An isoleucine on a strand of chloramphenicol acetyltransferase, from Alphaproteobacteria, marked the site examined here. With a nearby proline and valine, it offered a nonpolar patch to the sheet of a 67-residue minibinder.

The target sequence was: MRKLLGLKKRKDRLPNSVSVGRHTYGINKNMIAGASDDTPVVVGDFCSIGPDVSFLVKVDHPTNLVSTYPFKTKIFEPGKENLDAVTKGGIIIGNDVWIGARALILSGVTIGDGAIVGAGAVVSKDVPAYAIVVGNPSKVIKYRFSEEQIKELLDIKWWSWSDEKIRVQEDLFYGPVEKFLKHHRV

The starting binder was: MSVDEKIDEITRRIKEKYKVDSVTVLTSKDGDETTATFYFKDKNGKIRGVKVIVNDLTEDDIEELLD

Here is the predicted structure of the unmutated complex.
């Protein structure tokens, strides 16, 4: 009995330093490198994480030393914790974010609510809310909506709604954004 | 103040105190109780989290939360 209860579901095996919001899917421990209490990964609600996405947190090599090789870890003090890795900090993914297949999210990045990261993109800088980014290095190629519509969506924060409220909104979620905003603007 | 209004006010105060443009809020509802966790990146690039049960916070509680 107790041994079966000790096994965790696949999503329950995420490191303690990784927080994942409700209804977010597609993230697992193999996608995350170098998260810790000092460099956490936060993923908001209603995110869609594509296959083979990577969150590269504390796994960089210093670029301003004679070598990029991790001499402390591999040669000078093998068997001790990694003393060579550097990072720009943890990662925050907002709510309602779509990260396409095989994207790389680099350390220190914040991805705003409603953003889209194109498949195969390398995200080394913050992504504004509702922006669509593609490429390596990633660049904003457009915004999903007008600046005013984005502001209204951020004020509405539909990802904070109860499941019951969302379930009765099917026509509005699948209709034009103008109708959604006319109905729900605050 | 409603729960949503309290979340908005806490977000505004975090943005002011920490001089940040973005706060990511995760909510969890258990019965009538709403817990919100406010994540943001401070000026040093460190991710901070503020977790509160929102329902019974007063305006004075909200002011003290970030002091």
């Amino acid at each position: 009995m107790r041994k079966l209860l000790g096994l965790k579901k696949r999503k329950d095996r995420l490191p303690n330093s990784v927080s994942v919001g409700r209804h977010t899917y597609g993230i697992n421990k193999n996608m995350i490198a170098g998260a810790s209490d000092d460099t956490p990964v936060v993923v908001g609600d209603f995110c869609s994480i594509g296959p083979d996405v990577s969150f590269l947190v504390k796994v960089d090599h210093p670029t301003n030393l004679v070598s990029t090789y991790p001499f402390k870890t591999k040669i000078f003090e093998p068997g001790k914790e990694n003393l060579d890795a550097v990072t720009k900090g943890g990662i925050i993914i907002g709510n309602d974010v779509w990260i396409g297949a095989r994207a790389l999210i680099l350390s220190g990045v914040t991805i705003g609510d409603g953003a889209i990261v194109g498949a195969g993109a390398v995200v080394s800088k913050d992504v504004p809310a509702y922006a669509i980014v593609v490429g390596n290095p990633s660049k904003v190629i457009k915004y999903r909506f007008s600046e005013e519509q984005i502001k209204e969506l951020l004020d509405i924060k539909w990802w904070s709604w109860s499941d019951e409220k969302i379930r009765v909104q099917e026509d509005l979620f699948y209709g034009p954004v103008e109708k959604f905003l006319k109905h729900h603007r605050v | 103040m409603s729960v949503d209004e309290k979340i908005d006010e806490i977000t505004r105060r975090i943005k002011e105190k920490y001089k940040v443009d973005s706060v990511t809020v995760l909510t969890s509802k258990d019965g009538d109780e709403t817990t919100a966790t406010f994540y943001f990146k401070d000026k040093n690039g460190k991710i901070r989290g503020v977790k509160v049960i929102v329902n019974d916070l007063t305006e004075d509680d909200i002011e003290e939360l970030l002091d």

All structures and binding outcomes described here were computed predictions, and none was measured.

In the starting model, the binder's Thr24 lay against that isoleucine, target Ile92, while binder Ile47 covered it along with target Pro40, Gly90 and Ile91. Binder Leu26 rested on target Gly21 and Gly44, and binder Tyr39 on target Val42. The polar links ran from binder Lys41 to target Gly108 and Thr110, and from binder Asp8 to target Lys157. Each mutant was made from and compared with the parent sequence, meaning the best design up to that point, and a mutation was kept only if it improved predicted binding.

I47V was a probable wash for predicted binding. On the binder's third strand, valine still reached target Pro40, Gly90 and Ile92, though it lost Ile91. It keeps the β-branching of isoleucine with one carbon fewer, which apparently sufficed in this background.

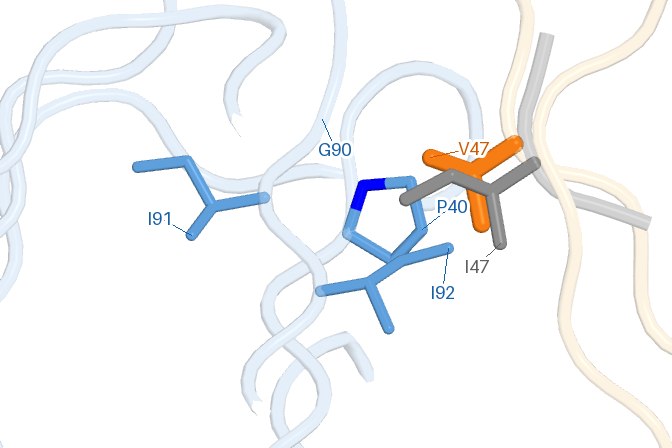
I47V is shown beside target Pro40, Gly90, Ile91 and Ile92, with the old side chain gray, the new one orange and the target's residues blue. Each close-up shows one of several predicted models, with close polar atoms joined by dashes; the text counts only contacts that most of the models share.

Applied to this binder, K41Y was predicted to be severely detrimental to binding. Lys41, on the second strand, had hydrogen-bonded to target Thr110 and the backbone of Gly108. The mutant could not be placed reliably on the target. A rigid ring may be unable to reach this loop as a flexible lysine does.

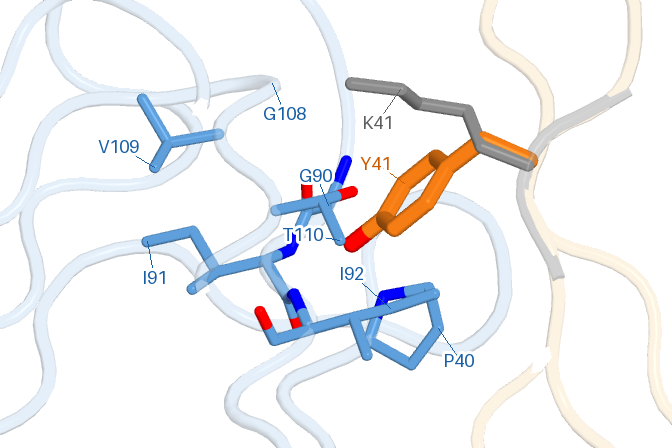
K41Y is laid onto the parent's pose near target Ile92, Gly108, Val109 and Thr110.

The binder bearing T24D was expected to stick about as well as the parent sequence. This first-strand position gave up target Ile92 and found no lasting partner. As the binder shifted, its Thr37 hydrogen-bonded to target Ser19 and its Tyr39 reached Ile92, while links to target Lys157, Gly44 and Gly108 disappeared. The gains and losses may have cancelled, and Thr24 stayed.

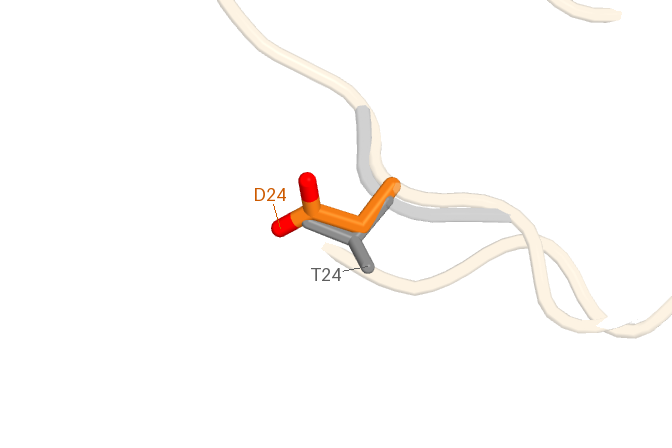
T24D is shown with the old binder laid onto the new pose and no target residue close enough to draw.

L26Y meant a probable large impairment in modelled binding. The first-strand leucine had lain over target Gly21 and Gly44, whereas the tyrosine mutant had no dependable bound arrangement. Glycines let a side chain come close to the target's backbone, and there was plausibly too little room there for a long ring.

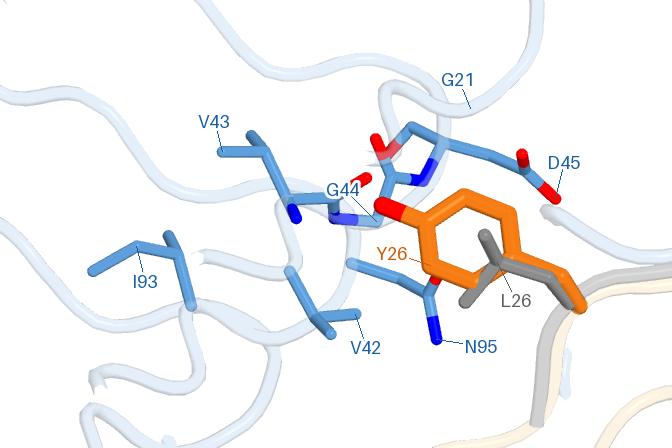
L26Y is laid onto the parent's pose among target Gly21, Val42, Gly44 and Asp45.

I47L was predicted to be detrimental to binding. Leucine kept target Pro40, Gly90 and Ile92 but exchanged Ile91 for Val42. Since the two side chains match in size and are both nonpolar, the result suggested that the position of the branch mattered, either for the fit or for the binder's strand.

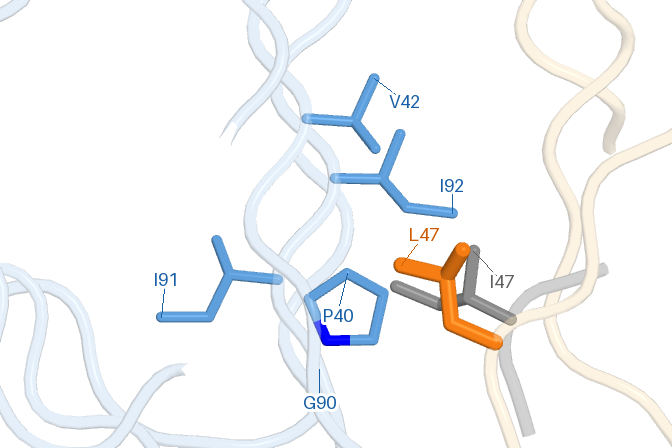
I47L appears with target Pro40, Val42, Gly90, Ile91 and Ile92.

With D8Q, the binder was expected to hold the target better than the parent sequence did. On the first helix, a salt bridge to target Lys157 gave way to a hydrogen bond with the backbone of target Asp155. The pose shifted, bringing binder Leu26 onto target Val42 and binder Lys29 against target Arg22. An exposed salt bridge is often worth little, and the longer, neutral amide may have allowed better seating. D8Q was carried forward.

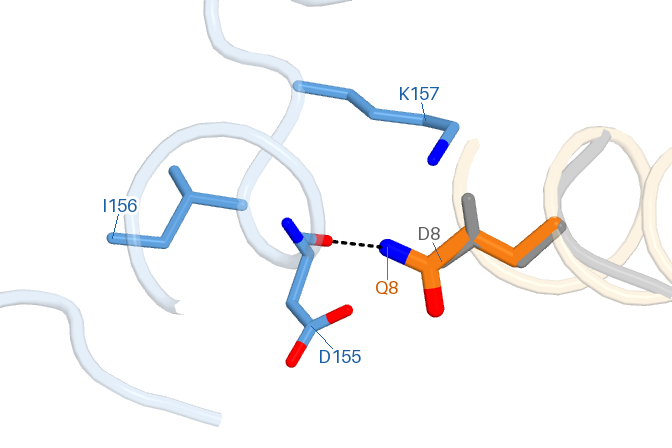
D8Q is shown near target Asp155, Ile156 and Lys157, with the old binder laid onto the new pose.

For I47H, the prediction was a probable severe impairment. The binder adopted a different pose, in which histidine retained target Pro40 but left Gly90, Ile91 and Ile92. The residue instead touched target Ser17 and formed hydrogen bonds with Asn16, Ser19 and Asp37. These polar contacts seemed a poor substitute for covering the nonpolar patch.

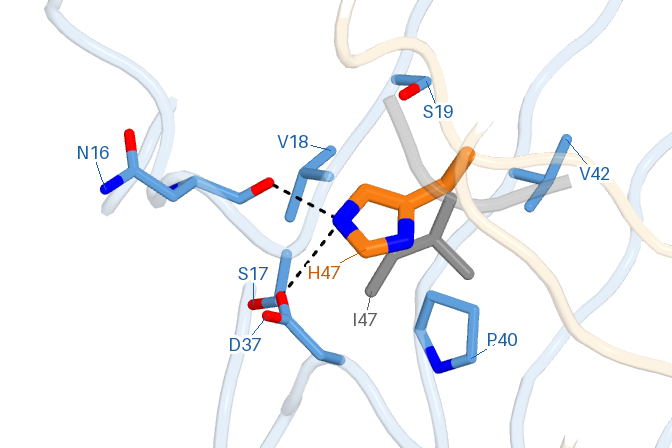
I47H is shown near target Asn16, Ser17, Ser19, Asp37 and Pro40, with the old binder laid onto the new pose.

In this binder, I47M was predicted to be highly detrimental to binding. Isoleucine's seat on target Pro40 and Gly90 through Ile92 was replaced by no trustworthy pose at all. Methionine is nonpolar but unbranched and flexible, so hydrophobicity alone appeared insufficient here.

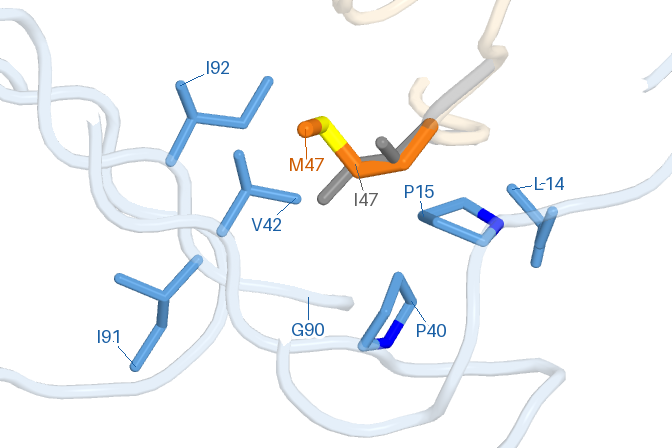
I47M is laid onto the parent's pose beside target Pro40, Val42, Gly90, Ile91 and Ile92.

The Q8E mutant was expected to stick less well than the parent sequence. Glutamate lost the hydrogen bond to the backbone of target Asp155 and made no stable contact of its own. The binder shifted, taking its Thr24 off target Gly94 and its Leu26 off target Val42 and Gly44. Glutamate has glutamine's length but cannot donate a hydrogen bond to a carbonyl, which pointed to the amide as the useful feature.

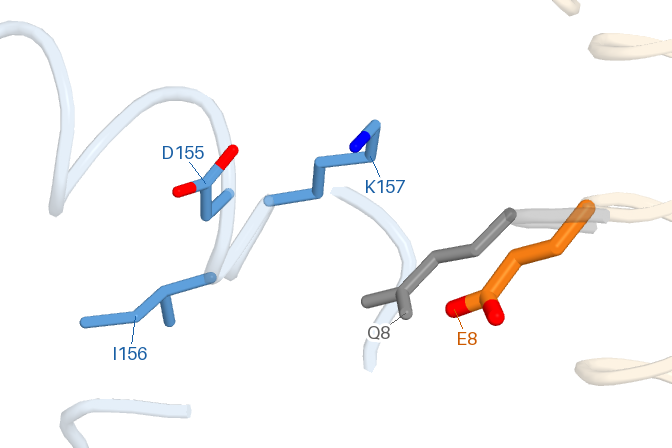
Q8E appears beside target Asp155, Ile156 and Lys157.

V50I was a probable improvement in computed binding. Neither valine nor isoleucine at this third-strand position touched the target consistently, so the contacts did not explain the gain. The pose did shift, and the extra carbon might have acted through the binder's own packing. V50I joined D8Q in the parent sequence.

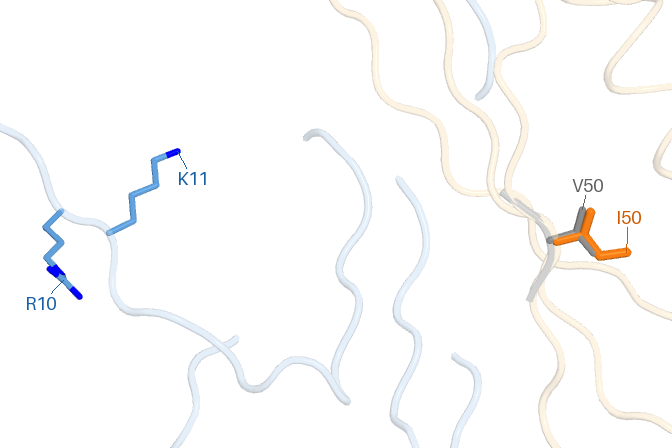
V50I is drawn with target Arg10 and Lys11.

Applied to this updated parent sequence, I47V was predicted to be strongly detrimental to binding. As before, valine lost target Ile91 and kept Pro40, Gly90 and Ile92. This time, binder Asp4 also lost a salt bridge with target Lys165, and binder Thr27 its hydrogen bonds to target Asp45. A mutation tolerated earlier had become costly, perhaps because the adjusted pose relied on isoleucine to keep distant contacts aligned.

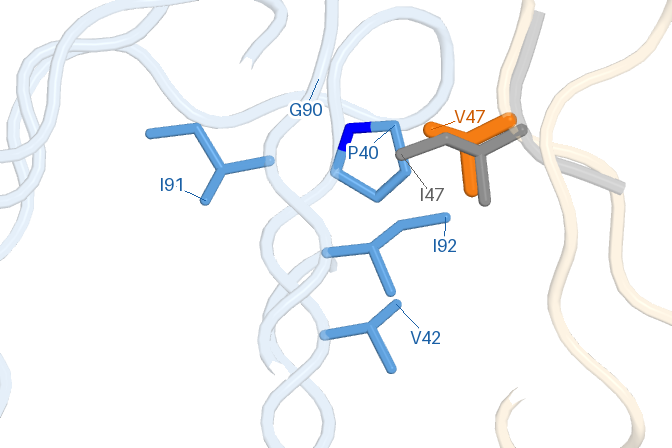
I47V is drawn with target Pro40, Val42, Gly90, Ile91 and Ile92.

The binder bearing Q8D, a return to the starting residue, was expected to stick far worse than the parent sequence. The salt bridge to target Lys157 came back in place of the bond to the Asp155 backbone. Meanwhile binder Asp4, Thr27 and Lys29 parted from target Lys165, Ser160 and Arg22, respectively. Both acidic residues had now fallen short of glutamine, supporting a preference for a neutral donor.

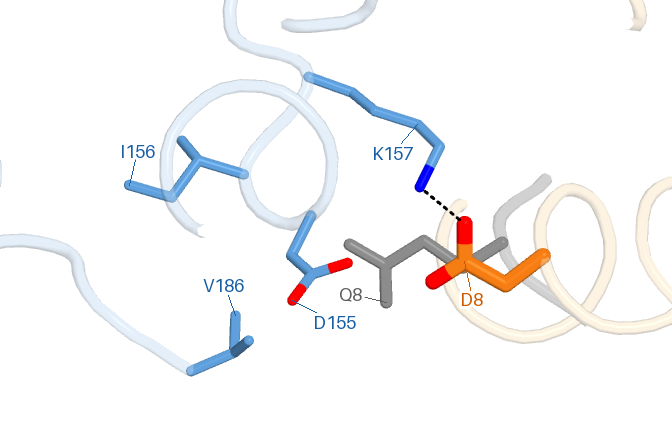
Q8D appears with target Asp155, Ile156, Lys157 and Val186.

D4F was modelled as a probable major impairment. Phenylalanine on the first helix leaned on target Ser160, replacing aspartate's salt bridge with target Lys165. Binder Val25 lost its backbone hydrogen bond to target Asn95, and binder Thr27 and Lys29 lost their packing against target Ser160 and Arg22. The charge pair may have helped hold this side of the interface in place, which a ring against a serine could not do.

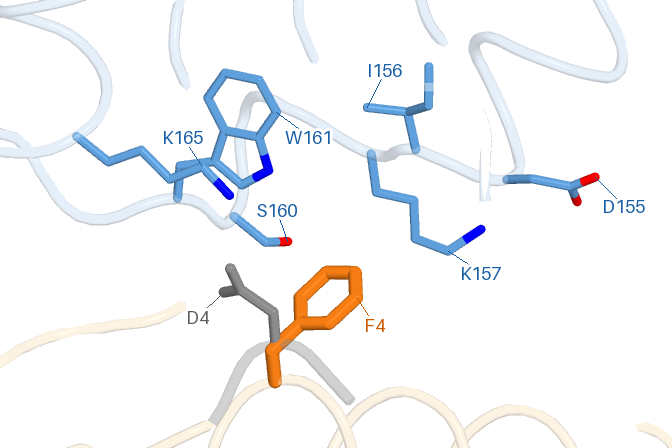
D4F is shown among target Lys157, Ser160, Trp161 and Lys165.

Y39W was predicted to be very detrimental to binding. In the parent sequence, the second-strand tyrosine lay against target Val42 and hydrogen-bonded to target Ser19. With tryptophan, the binder's placement became uncertain. The indole is bulkier and lacks the hydroxyl, and either difference could have been responsible.

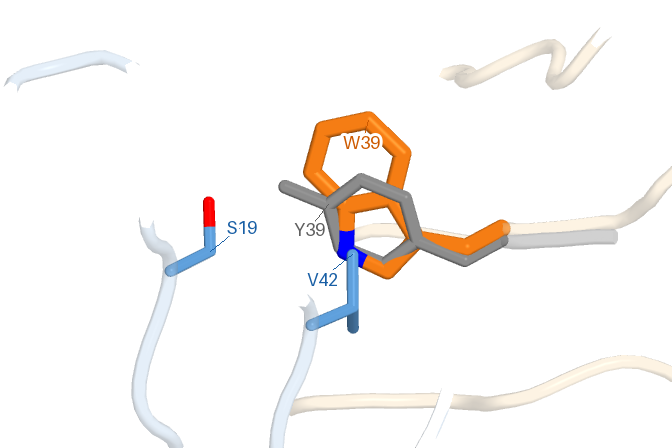
Y39W is laid onto the parent's pose beside target Ser19 and Val42.

Carrying Y39K, the binder was expected to hold the target much more weakly than the parent sequence did. Again no convincing complex emerged. Lysine could in principle hydrogen-bond to target Ser19, but it would bring a charge and no flat face to Val42. Together, the two substitutions suggested that tyrosine's combination of ring size and polar tip suited this spot.

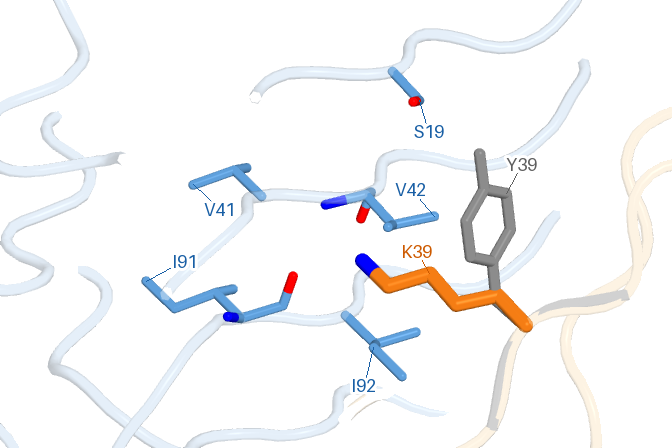
Y39K is laid onto the parent's pose near target Ser19, Val42, Ile91 and Ile92.

K29Y gave a probable improvement in predicted binding. The first-strand lysine had hydrogen-bonded to the backbone of target Ser160, but lay against the like charge of target Arg22. Tyrosine kept both partners, added packing against target Trp161 and Ser162, and hydrogen-bonded to the Ser162 backbone. Relief of repulsion and a broader contact surface likely outweighed binder Leu26 losing touch with target Val43. K29Y entered the parent sequence.

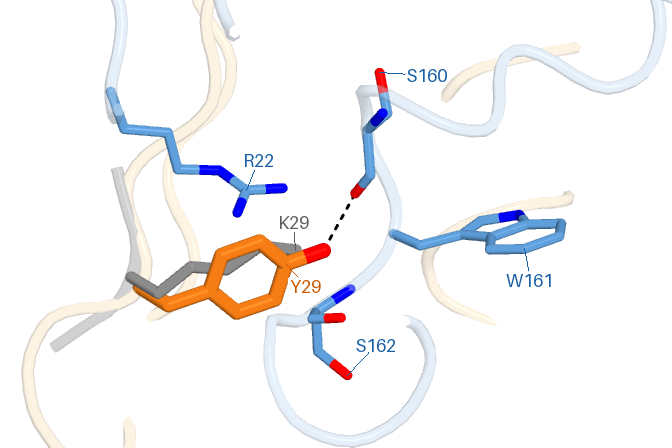
K29Y is shown with target Arg22, Ser160, Trp161 and Ser162.

In that background, T24S was predicted to be detrimental to binding. Threonine had rested on target Ile92 and Gly94, whereas serine only grazed the stretch from Ile92 to Asn95, and binder Leu26 slipped off target Ser19. Threonine's methyl group probably supplied useful packing in this pose. The earlier tolerance of aspartate had come in a different background, with a shift that brought other contacts.

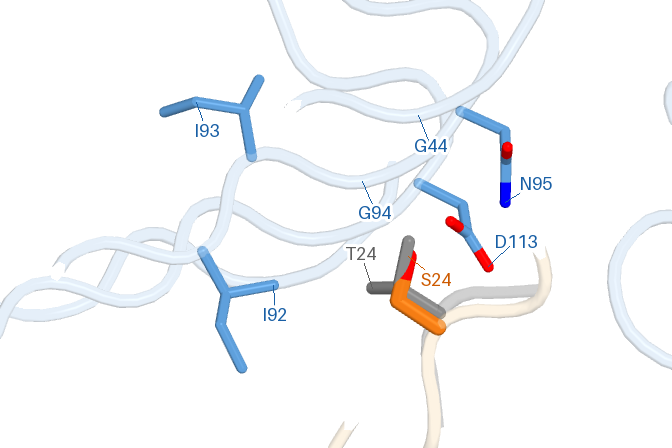
T24S appears beside target Ile92, Ile93, Gly94 and Asn95.

The L26R mutant was expected to stick worse than the parent sequence. Arginine stayed on target Ser19, Val20, Gly21 and Gly44, hydrogen-bonded to Ser19, and traded Val42 for Asp45. Elsewhere, the backbone of binder Thr27 gained a bond to target Arg22, and binder Lys41 a salt bridge with target Asp126. However, the hydrogen bonds from binder Tyr39 to Ser19 and from the Thr27 side chain to Asp45 vanished. Arginine seemed to compete for its neighbours' partners while giving up nonpolar contact, and leucine was retained.

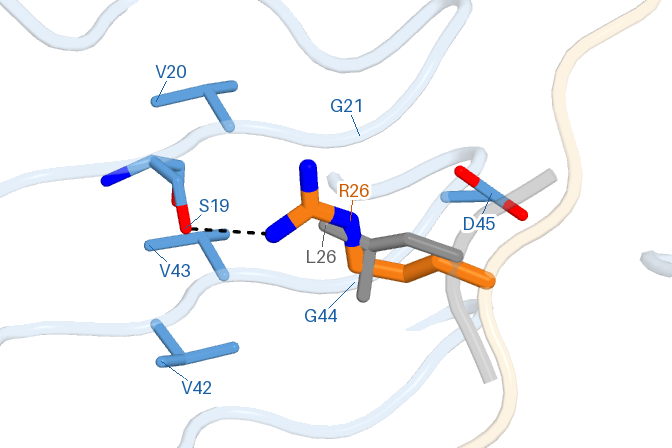
L26R is drawn among target Ser19, Val20, Gly21, Val42, Gly44 and Asp45.

The best design overall combined D8Q, V50I and K29Y. It had a confidently modelled interface and was predicted to bind far better than the starting binder.

Its sequence was: MSVDEKIQEITRRIKEKYKVDSVTVLTSYDGDETTATFYFKDKNGKIRGIKVIVNDLTEDDIEELLD

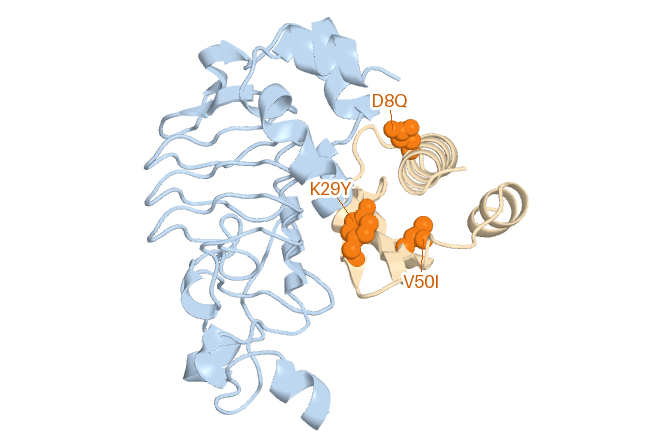
The whole final complex is shown with the target pale blue, the binder pale orange and the side chains changed by D8Q, K29Y and V50I as orange spheres.

For this target, the predictions favored a binder sheet with closely fitted side chains. That meant Ile47 over target Pro40 and Gly90 through Ile92, Leu26 across target Val42 and the nearby glycines, and Thr24 against target Ile92 and Gly94. Binder Tyr39 supplied a ring and hydroxyl for target Val42 and Ser19, and binder Lys41 a flexible donor for target Gly108 and Thr110. Binder Val25 and Thr27 hydrogen-bonded to target Asn95 and Asp45, respectively, although neither was tested by mutation.

Toward the target's helices, the predictions favored an acid at binder position 4 for target Lys165, a neutral amide at position 8 for the backbone of target Asp155, and tyrosine at position 29 against target Arg22, Trp161 and Ser162. Isoleucine was preferred to valine at position 50, for reasons the contacts left open.

The choices to avoid in the binder were an acid at position 8, a positive charge at 26, 29 or 39, and bulkier aromatic replacements at 4, 26, 39 or 41. Trimming Thr24 to serine or reshaping Ile47 was also disfavored, and even the valine first tolerated at position 47 sharply weakened predicted binding once the rest of the design had changed.